# Interface changes in a minibinder against an ATP phosphoribosyltransferase regulatory subunit

The binder covers a patch of strands, loops and helix edges on the ATP phosphoribosyltransferase regulatory subunit from Deferribacterales, where charged residues surround aromatic and aliphatic side chains.

Target sequence: MNTSKSHIPERAKKTNKLIAEIHSTLNSYGYSEIFLPLYEYYEILKHTTWDFRDENIIRFIDRNSGKSMVLRPDFTPQVCRVVSTYMKDYPLPLRLQYKGRVFRNVNMNRGLKSEKYQVGFENFGSSELYGDLELLSIADSTMTNLKIEDYQIVIGDQKFLKLLLEKFDDSDYYLKLLTEKNMDEIKKFLSNKEIPDNITRLLKYLPFAFGKPEILNKIHELSTFNNLLNERVNYLKELFSGFAELGIDTSKLIVDMGETRGLGYYTGINMDIINDKSGSILGGGGRYDSLMSKFGQNMTACGLAYNIEEIMPLYKHDYESEPYDYLLVGKHNFVKAEQLRKEGYKVFWVEEENNIESIKERYKFKNITM

Starting binder, 76 residues: MNKEFIKAYRRWVRELKQALDKADDDDDKEGRDAIKSRLIIILYHLNKYDDDEDVREIKEEVKKLIERIDDDDDDD

The predicted pose of the binder on its target:
């Protein structure tokens, strides 16, 4: 297991402040917090996690039941389980938020950690447009409230890609080549197939179909052969127009029409919030309208989760803001220290004065009593 | 690392640099901004892979191009 670093007090304080600010933003949108167990049944996650891989799961056997258990690698299946069991009669839309650690076996050479702290939210029962707008609005509000300017929101559309892949034979092979950005083999694949020229031009463009939203004009031009593809392009344009009508800086929006990650799981848009200096992922999510059917419910769903460790370098908040009211030194002051605490004072007590200069250098005190 | 993956991104970064040189010659601020957006996505794509020498080299070139765009905007 990757040994996650312990947080010393300064880092712990900053981390709690960051989490609290995200929580406050989610509260303003009506997201109610739930708590979920660290353990989950393997069978729940096996059937409900899009990137499920046995080698990436930290699992063990529950000796009482004999069933395979896992440390959760993702909150969303757990939220869906709770919604489908304990909250199935709650009115829609249902807005839930959560925070905690997720656990994965990961390749240490990529700088990834086996334990990450996430703050996330799920919206059930909202319409596609307004649910997707809410995701974008929350992403922008979160970064703005944290005073973070160095970010971009990357948006893909898994529904567009799925519809396209249904239009020609051997599309699973094309999907593999697209994922690998294997341009030479894409050219060979398309030359060896009887595929209409319009589809071929789109398939050649898709690997590099990323940038500012204006690339949707090129995608639209290349998609005229199919009304359903055109409807998705028009949807994305409507979404971005709605974001602009909220008065939000649209220069933060970029698209990737060739994004293959999450295909088969996301039923609409997917998004990543990225650090625009390093390209690291600050958070991600999307629309997953078909997941609740695996829990016996028919409802729309979308959500987003933030990666706290990735946001921390961008979060420019001072660590320490509040000094102790008193430093009391000596055994004779032990009872007085407790009396002051009962009066509401923050009191640091030390038995002896032999380390007092080091303590005064590390901590701030309003009053010192020997 | 897949050689074809690296080949594609090296080509795309080279093409974007050529486009950036032209945008600078034309003082095309919208063109520079569009190129920056593509460069940011390339950096994001490359972060999904191990930092071997090829990936690190491309990332550093992309970061330099982004910095070049940001510096030009400050001077304007």
């Amino acid at each position: 297991m990757n040994t996650s670093k312990s947080h010393i007090p300064e880092r712990a304080k900053k981390t709690n402040k960051l989490i609290a600010e995200i929580h406050s933003t989610l509260n303003s949108y009506g997201y109610s917090e739930i708590f979920l167990p660290l353990y989950e049944y393997y069978e729940i996650l096996k059937h409900t996690t899009w990137d499920f891989r046995d080698e990436n799961i930290i699992r063990f056997i529950d000796r009482n039941s004999g069933k395979s258990m896992v440390l959760r690698p993702d909150f969303t299946p757990q939220v869906c389980r709770v919604v489908s069991t304990y909250m199935k009669d709650y009115p829609l839309p249902l807005r839930l938020q959560y925070k905690g650690r997720v656990f994965r076996n990961v390749n240490m050479n990529r700088g990834l950690k086996s334990e990450k702290y996430q703050v996330g939210f799920e919206n059930f029962g909202s319409s596609e447009l307004y649910g997707d707008l809410e995701l974008l609005s929350i992403a922008d509000s979160t970064m703005t409230n944290l005073k973070i300017e160095d970010y971009q929101i990357v948006i893909g559309d898994q529904k567009f890609l799925k519809l396209l892949l249904e239009k020609f034979d051997d599309s699973d092979y094309y999907l593999k080549l697209l994922t690998e950005k294997n341009m030479d083999e894409i050219k060979k694949f398309l030359s060896n197939k009887e595929i209409p020229d319009n589809i071929t031009r789109l398939l050649k463009y898709l690997p590099f179909a990323f940038g500012k939203p204006e690339i949707l004009n090129k995608i639209h031009e290349l998609s005229t052969f199919n009304n359903l593809l055109n409807e998705r392009v028009n949807y994305l344009k409507e979404l971005f127009s709605g974001f602009a009508e909220l008065g939000i800086d649209t220069s933060k929006l970029i698209v990737d029409m060739g994004e293959t990650r999450g295909l088969g799981y996301y039923t609409g848009i997917n998004m990543d919030i990225i650090n625009d200096k390093s390209g690291s992922i600050l958070g991600g999510g999307g629309r997953y309208d078909s997941l609740m059917s695996k829990f016996g419910q028919n409802m729309t769903a979308c959500g987003l989760a933030y990666n706290i460790e990735e946001i921390m370098p961008l979060y420019k908040h001072d660590y320490e803001s509040e000094p102790y009211d008193y430093l009391l030194v000596g055994k004779h002051n032990f009872v007085k220290a407790e009396q002051l605490r009962k009066e509401g004072y923050k009191v640091f007590w030390v038995e002896e004065e032999n380390n007092i200069e080091s303590i005064k250098e590390r901590y701030k005190f309003k009053n010192i009593t020997m | 690392m897949n050689k074809e993956f690296i080949k594609a991104y090296r080509r795309w970064v080279r093409e974007l640099k050529q486009a950036l040189d032209k945008a600078d010659d034309d003082d095309d601020k919208e063109g520079r901004d569009a190129i920056k957006s593509r460069l940011i996505i390339i950096l994001y794509h490359l972060n999904k892979y191990d930092d071997d020498e090829d990936v690190r080299e491309i990332k550093e070139e992309v970061k330099k191009l982004i910095e070049r765009i940001d510096d030009d905007d400050d001077d304007d």

Binder helix 1 lies against target residues 181–184 and the loop bearing Phe208 and Phe210. Helix 2 runs from that loop across the target's strands to its Ser278–Ile281 loop. Residues numbered above 76 always belong to the target. Every structure and every effect on binding described here comes from computation rather than experiment.

## Arg38Glu

Under Arg38Glu, predicted affinity moves sharply downward from that of the starting design, the initial running best. Arg38, in helix 2, rests against target Phe208 and Phe210 and hydrogen-bonds to the backbone of both. Glutamate cannot donate such bonds and makes no lasting contact, which probably explains the loss.

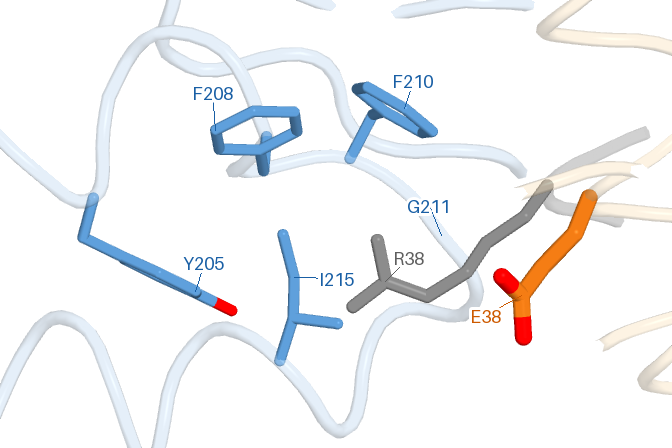
Arg38Glu beside target Phe208 and Phe210, with the old side chain gray, the new one orange and target residues blue. Here and below, any dashes link polar atoms that lie close in one sampled model; the description keeps to bonds found in a majority of the models.

## Arg38Lys

With Arg38Lys, affinity for the target is expected to decrease. Lysine keeps the backbone bond and packing at target Phe210 but loses Phe208. The milder penalty suggests that its amine partly replaces arginine's guanidinium, which can bridge both backbone sites.

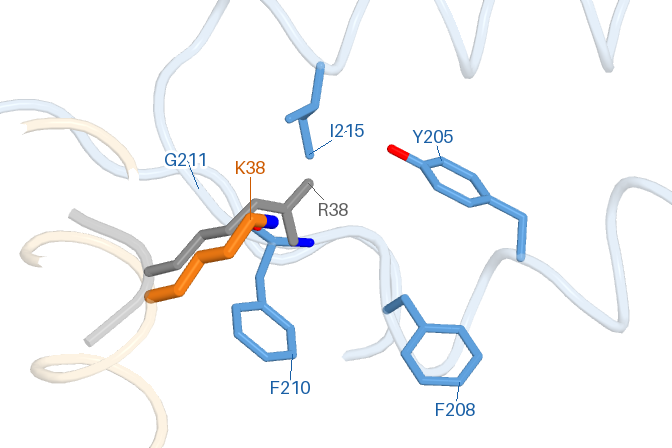
Arg38Lys beside target Phe208, Phe210 and Gly211.

## Tyr9Phe/Arg11Leu/Leu43Trp/Asn47Asp

For Tyr9Phe/Arg11Leu/Leu43Trp/Asn47Asp, the model expects binding to fall steeply. Tyr9 and Arg11, in helix 1, start with little or no target contact. In helix 2, Leu43 touches target Ser278, and Asn47 bonds to the backbone of Ser278 and Gly279. Added bulk or negative charge may suit this loop poorly, but the variant cannot be placed reliably and no single change can be blamed.

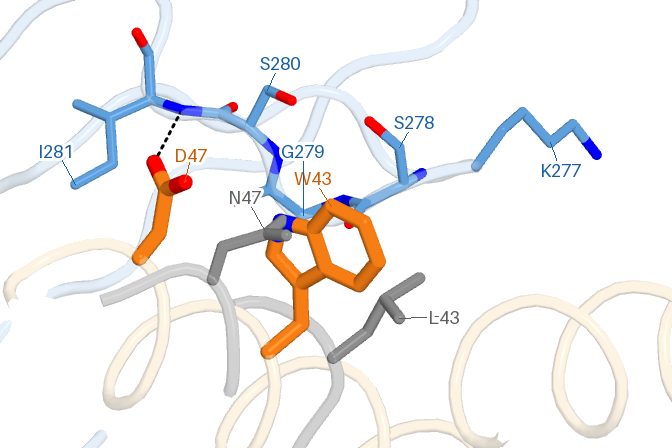
Leu43Trp and Asn47Asp beside the target's Lys277–Ile281 loop.

## Phe5Leu

Carrying Phe5Leu, the modelled complex appears less stable than the running best. This helix 1 position leaves target Lys181 for Glu180 and Asn182, while binder Arg11 replaces Lys7 in the salt bridge to target Asp184. An aromatic ring along the lysine's carbon chain may seat the helix better.

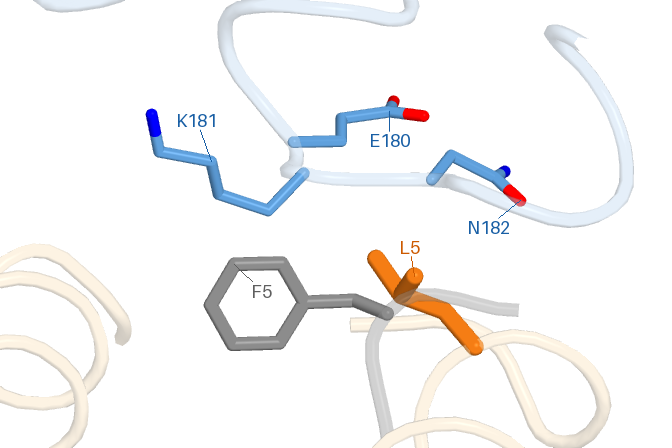
Phe5Leu beside target Glu180, Lys181 and Asn182.

## Asn2Lys/Lys22Ser/His45Met/Asn47Arg

Under Asn2Lys/Lys22Ser/His45Met/Asn47Arg, computed affinity moves far downward. Binder positions 2 and 22 have little or no target contact. Met45 still touches target Phe210 but lacks histidine's hydrogen bond to Asp256. Arg47 gives up asparagine's backbone bonds and brings positive charge near target Arg261. Either helix 2 change could be costly, and their effects are not separated.

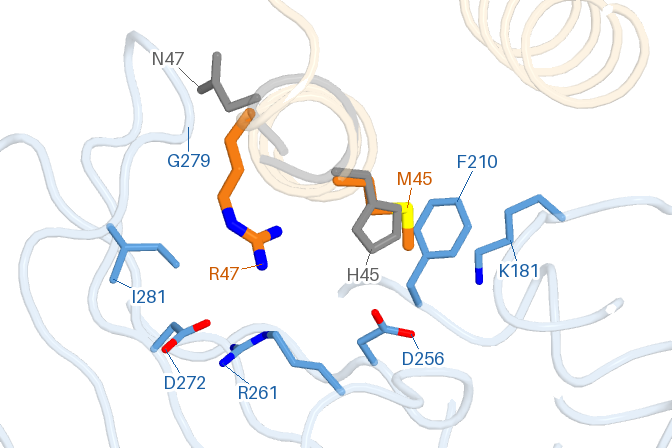
His45Met and Asn47Arg with target Phe210, Asp256, Arg261 and Ile281.

## Leu16Phe

With Leu16Phe, affinity is predicted to stay about where it is. This helix 1 side chain trades target Phe208 for Phe210, apparently an even exchange of hydrophobic contact. Leucine is retained.

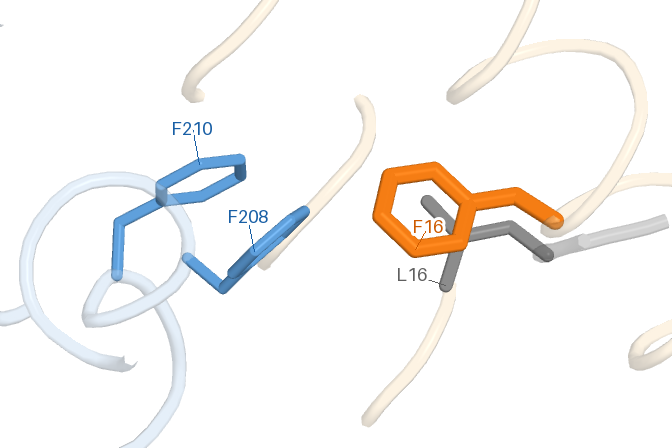
Leu16Phe beside target Phe208 and Phe210.

## Ile41Lys

For Ile41Lys, the model expects binding to fall sharply. Ile41, in helix 2, sits among target Phe210, Gly211 and Ile254. Lysine keeps only Phe210, and the binder shifts, probably because this nonpolar site accommodates a charge poorly.

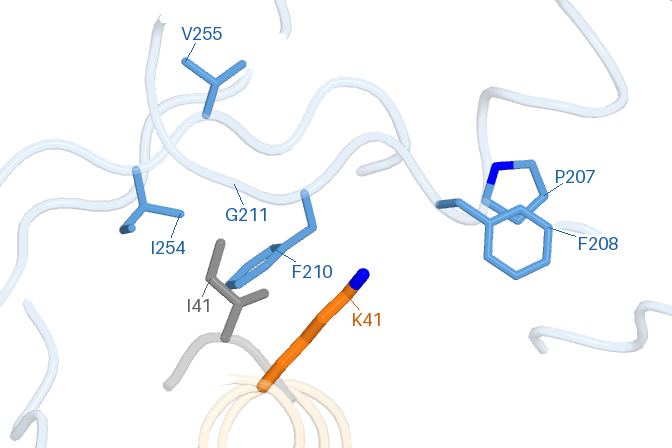
Ile41Lys with target Phe210, Gly211 and Ile254.

## Ser37Gly/Arg38His/Tyr44Asp/Lys48Met

Carrying Ser37Gly/Arg38His/Tyr44Asp/Lys48Met, the complex is predicted to be far less stable than the running best. The original helix 2 residues contact target Lys212, Phe210, Asp272 and Glu259, respectively, among others. No dependable binding geometry emerges for the variant, so new contacts cannot explain the loss or divide it among the changes.

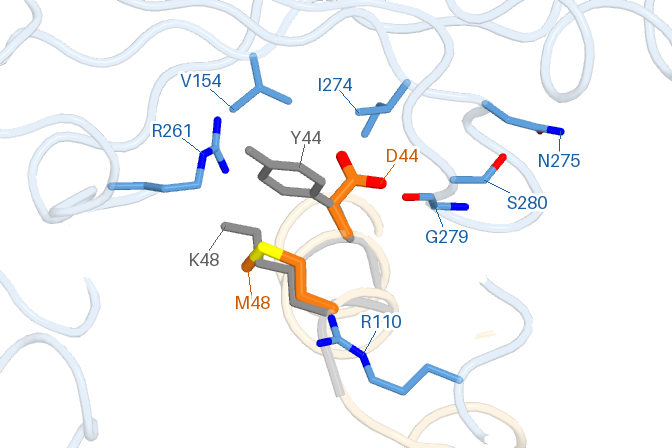
Tyr44Asp and Lys48Met, laid onto the earlier design's pose, with target Val154, Arg261 and Ile274.

## Tyr44Ile

Under Tyr44Ile, predicted affinity moves steeply downward. Tyrosine lies against target Val154, Ile274 and Ile281 and hydrogen-bonds to Asp272. Isoleucine reaches only Ile274 and Gly279, and the binder changes position. Hydrophobicity alone seems insufficient without the ring's reach and polar tip.

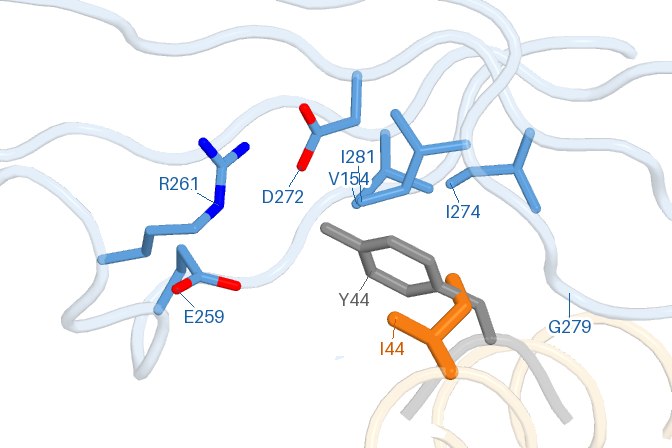
Tyr44Ile with target Val154, Asp272, Ile274 and Ile281.

## Ser37Glu

With Ser37Glu, affinity is expected to decrease greatly. Both side chains touch target Lys212, but glutamate forms no salt bridge with it, and helix 1 contacts rearrange. The contacts leave the cause unclear, although a long, charged residue may fit badly so close to the target.

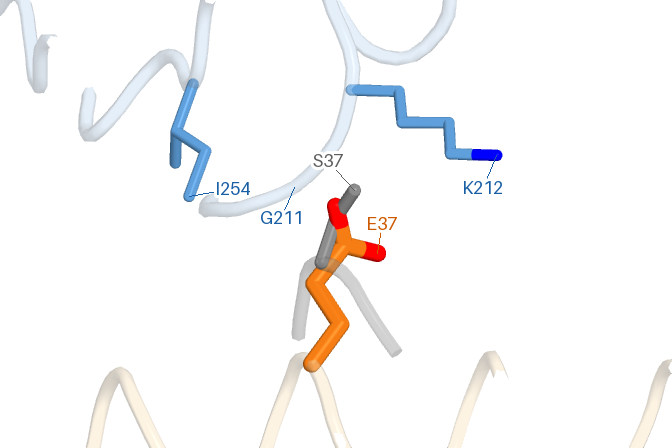
Ser37Glu with target Gly211, Lys212 and Ile254.

## Glu4Pro

For Glu4Pro, the model expects binding to rise. Proline preserves the contact with target Asn182 and removes a negative charge near target Asp184. Relief of that repulsion is a plausible cause, and proline is generally tolerated in a helix's first turn. This design becomes the running best, and Pro4 is carried forward.

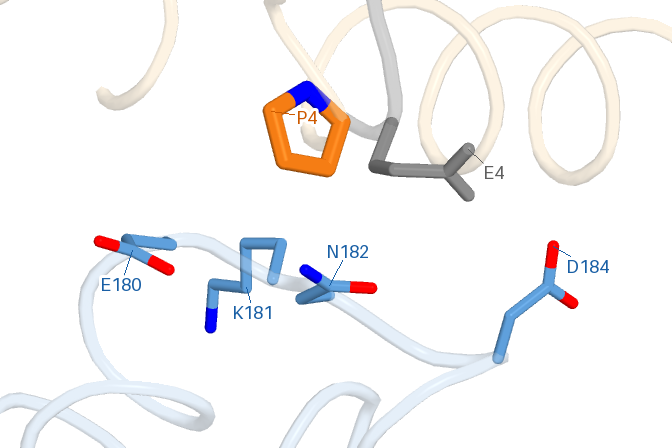
Glu4Pro beside target Asn182 and Asp184.

## Trp12Thr

Carrying Trp12Thr, the modelled complex appears about as stable as the running best. Tryptophan, in helix 1, spans target Lys181, Met183, Pro207, Phe208 and Phe210, whereas threonine touches only Phe208. Binder Ala8 and Tyr9 now also meet Phe208, which may compensate. Tryptophan is retained.

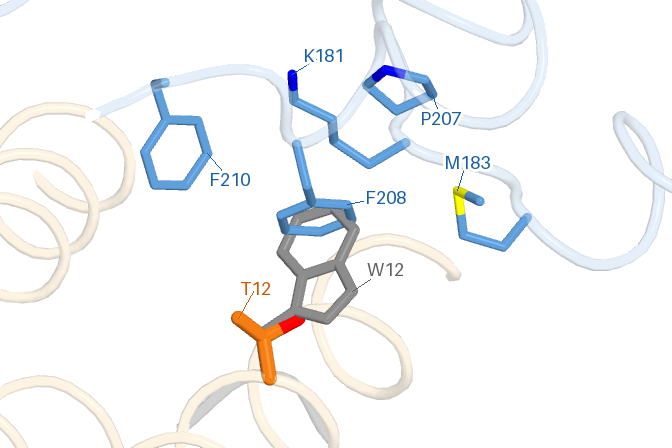
Trp12Thr with target Lys181, Met183, Pro207, Phe208 and Phe210.

## Asn47His

Under Asn47His, computed affinity hardly moves. Histidine exchanges asparagine's backbone bonds for packing against target Gly279 and Ser280. Binder Lys59 gains a bond to the target's Ser278 backbone, perhaps offsetting the loss. The change is not kept.

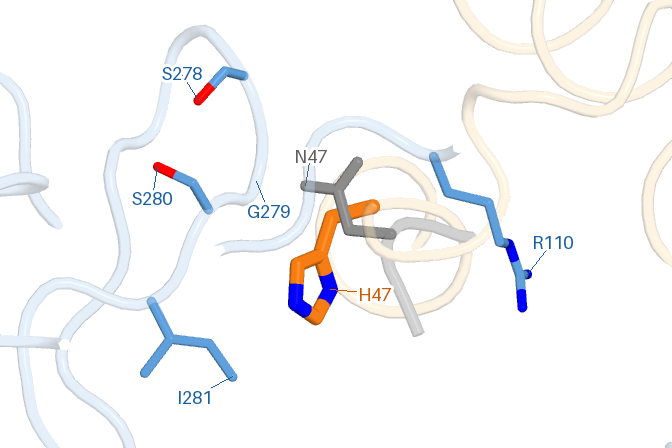
Asn47His beside target Ser278, Gly279 and Ser280.

## Asp50Glu

With Asp50Glu, affinity is predicted to stay roughly level. In the running best, this binder loop residue only grazes target Asn107, and glutamate finds no consistent partner, so little seems to be at stake. Aspartate stays.

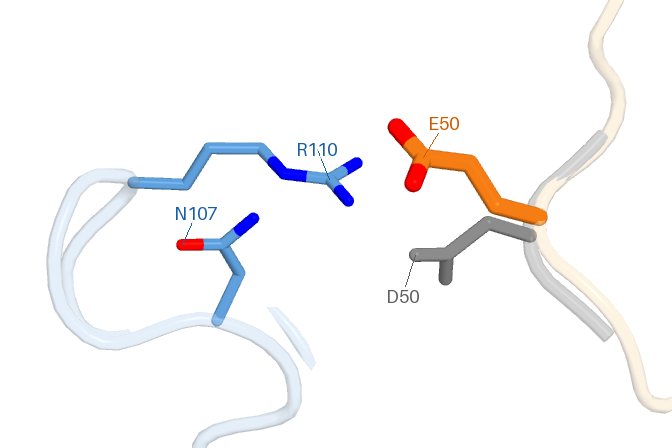
Asp50Glu near target Asn107 and Arg110.

## Ser37Ala/Ile41Val/Asn47Gln/Lys48Phe

For Ser37Ala/Ile41Val/Asn47Gln/Lys48Phe, the model expects binding to rise. Ala37 touches target Gly211 and Ile254 as well as Lys212, and Val41 preserves contact with Phe210 and Ile254. Gln47 keeps the backbone bond to target Ser278 and lies along Gly279 and Ser280.

Phe48 gives up the salt bridge to target Glu259 but removes a positive charge beside Arg261. Its ring rests on Arg261 and Ile281, and its backbone bonds to target Arg110. Better nonpolar fit and less repulsion may both contribute, though no change is isolated. All four enter the running best.

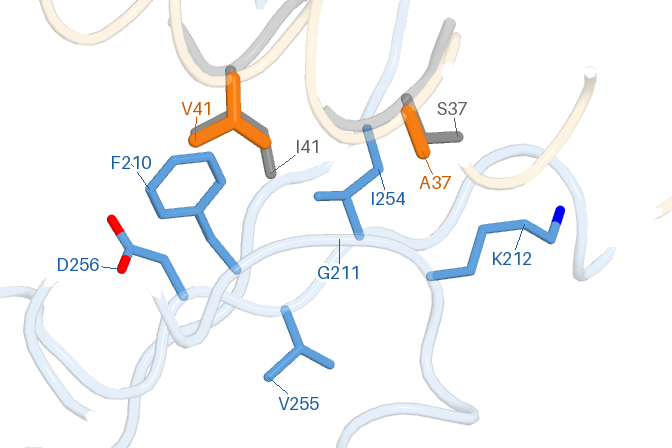
Ser37Ala and Ile41Val with target Phe210, Gly211, Lys212 and Ile254.

## Ala34Leu/Ala37Val/Leu43Val/Phe48Leu

Carrying Ala34Leu/Ala37Val/Leu43Val/Phe48Leu, the modelled complex appears much less stable than the running best. Along helix 2, Leu34 meets target Lys212, and Val37 puts more bulk among alanine's partners. Val43 loses target Gly279, Leu48 loses Ile281 and the Arg110 bond, and binder Gln47 no longer bonds to Ser278. Crowding at one end or thinner packing at the other could be responsible. None of these changes is kept.

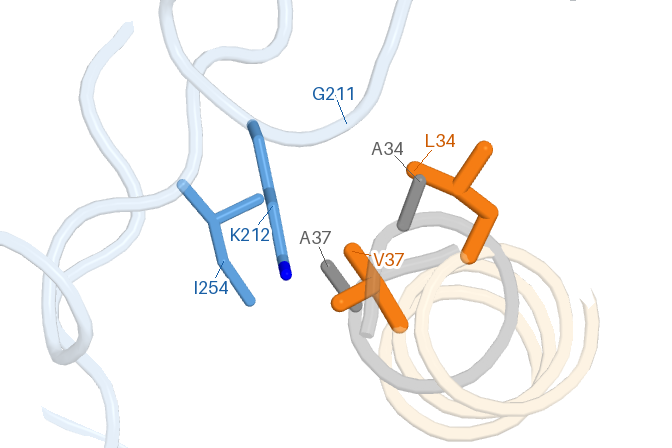
Ala34Leu and Ala37Val with target Gly211, Lys212 and Ile254.

## The resulting design and the target's preferences

The best design overall carries Glu4Pro/Ser37Ala/Ile41Val/Asn47Gln/Lys48Phe. Its predicted binding is far better than that of the start, and its interface is modelled with confidence.

Final sequence: MNKPFIKAYRRWVRELKQALDKADDDDDKEGRDAIKARLIVILYHLQFYDDDEDVREIKEEVKKLIERIDDDDDDD

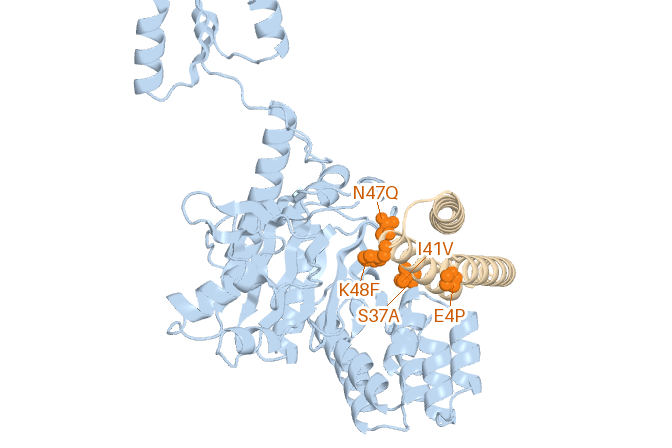
The whole final complex, with the target pale blue, the binder pale orange and side chains that differ from the start as orange spheres.

The predictions favor an interface carried by binder helix 2: arginine at 38 for the target's Phe208 and Phe210 backbone, isoleucine or valine at 41 against Phe210 and Ile254, and tyrosine at 44 reaching Asp272. Small Ala37, hydrogen-bonding Gln47 and aromatic Phe48 are favored as a group with Val41. Leu43 and His45 are reasonable to keep, though neither is tested alone.

On helix 1, the predictions prefer phenylalanine to leucine at 5, and proline to glutamate at 4. Binder positions 12, 16 and 50 tolerate the substitutions tried. The predictions argue against glutamate at 37 or 38, lysine in the nonpolar site at 41, and a shorter aliphatic residue at 44. More tentatively, they favor keeping like charges away from target Asp184 and Arg261.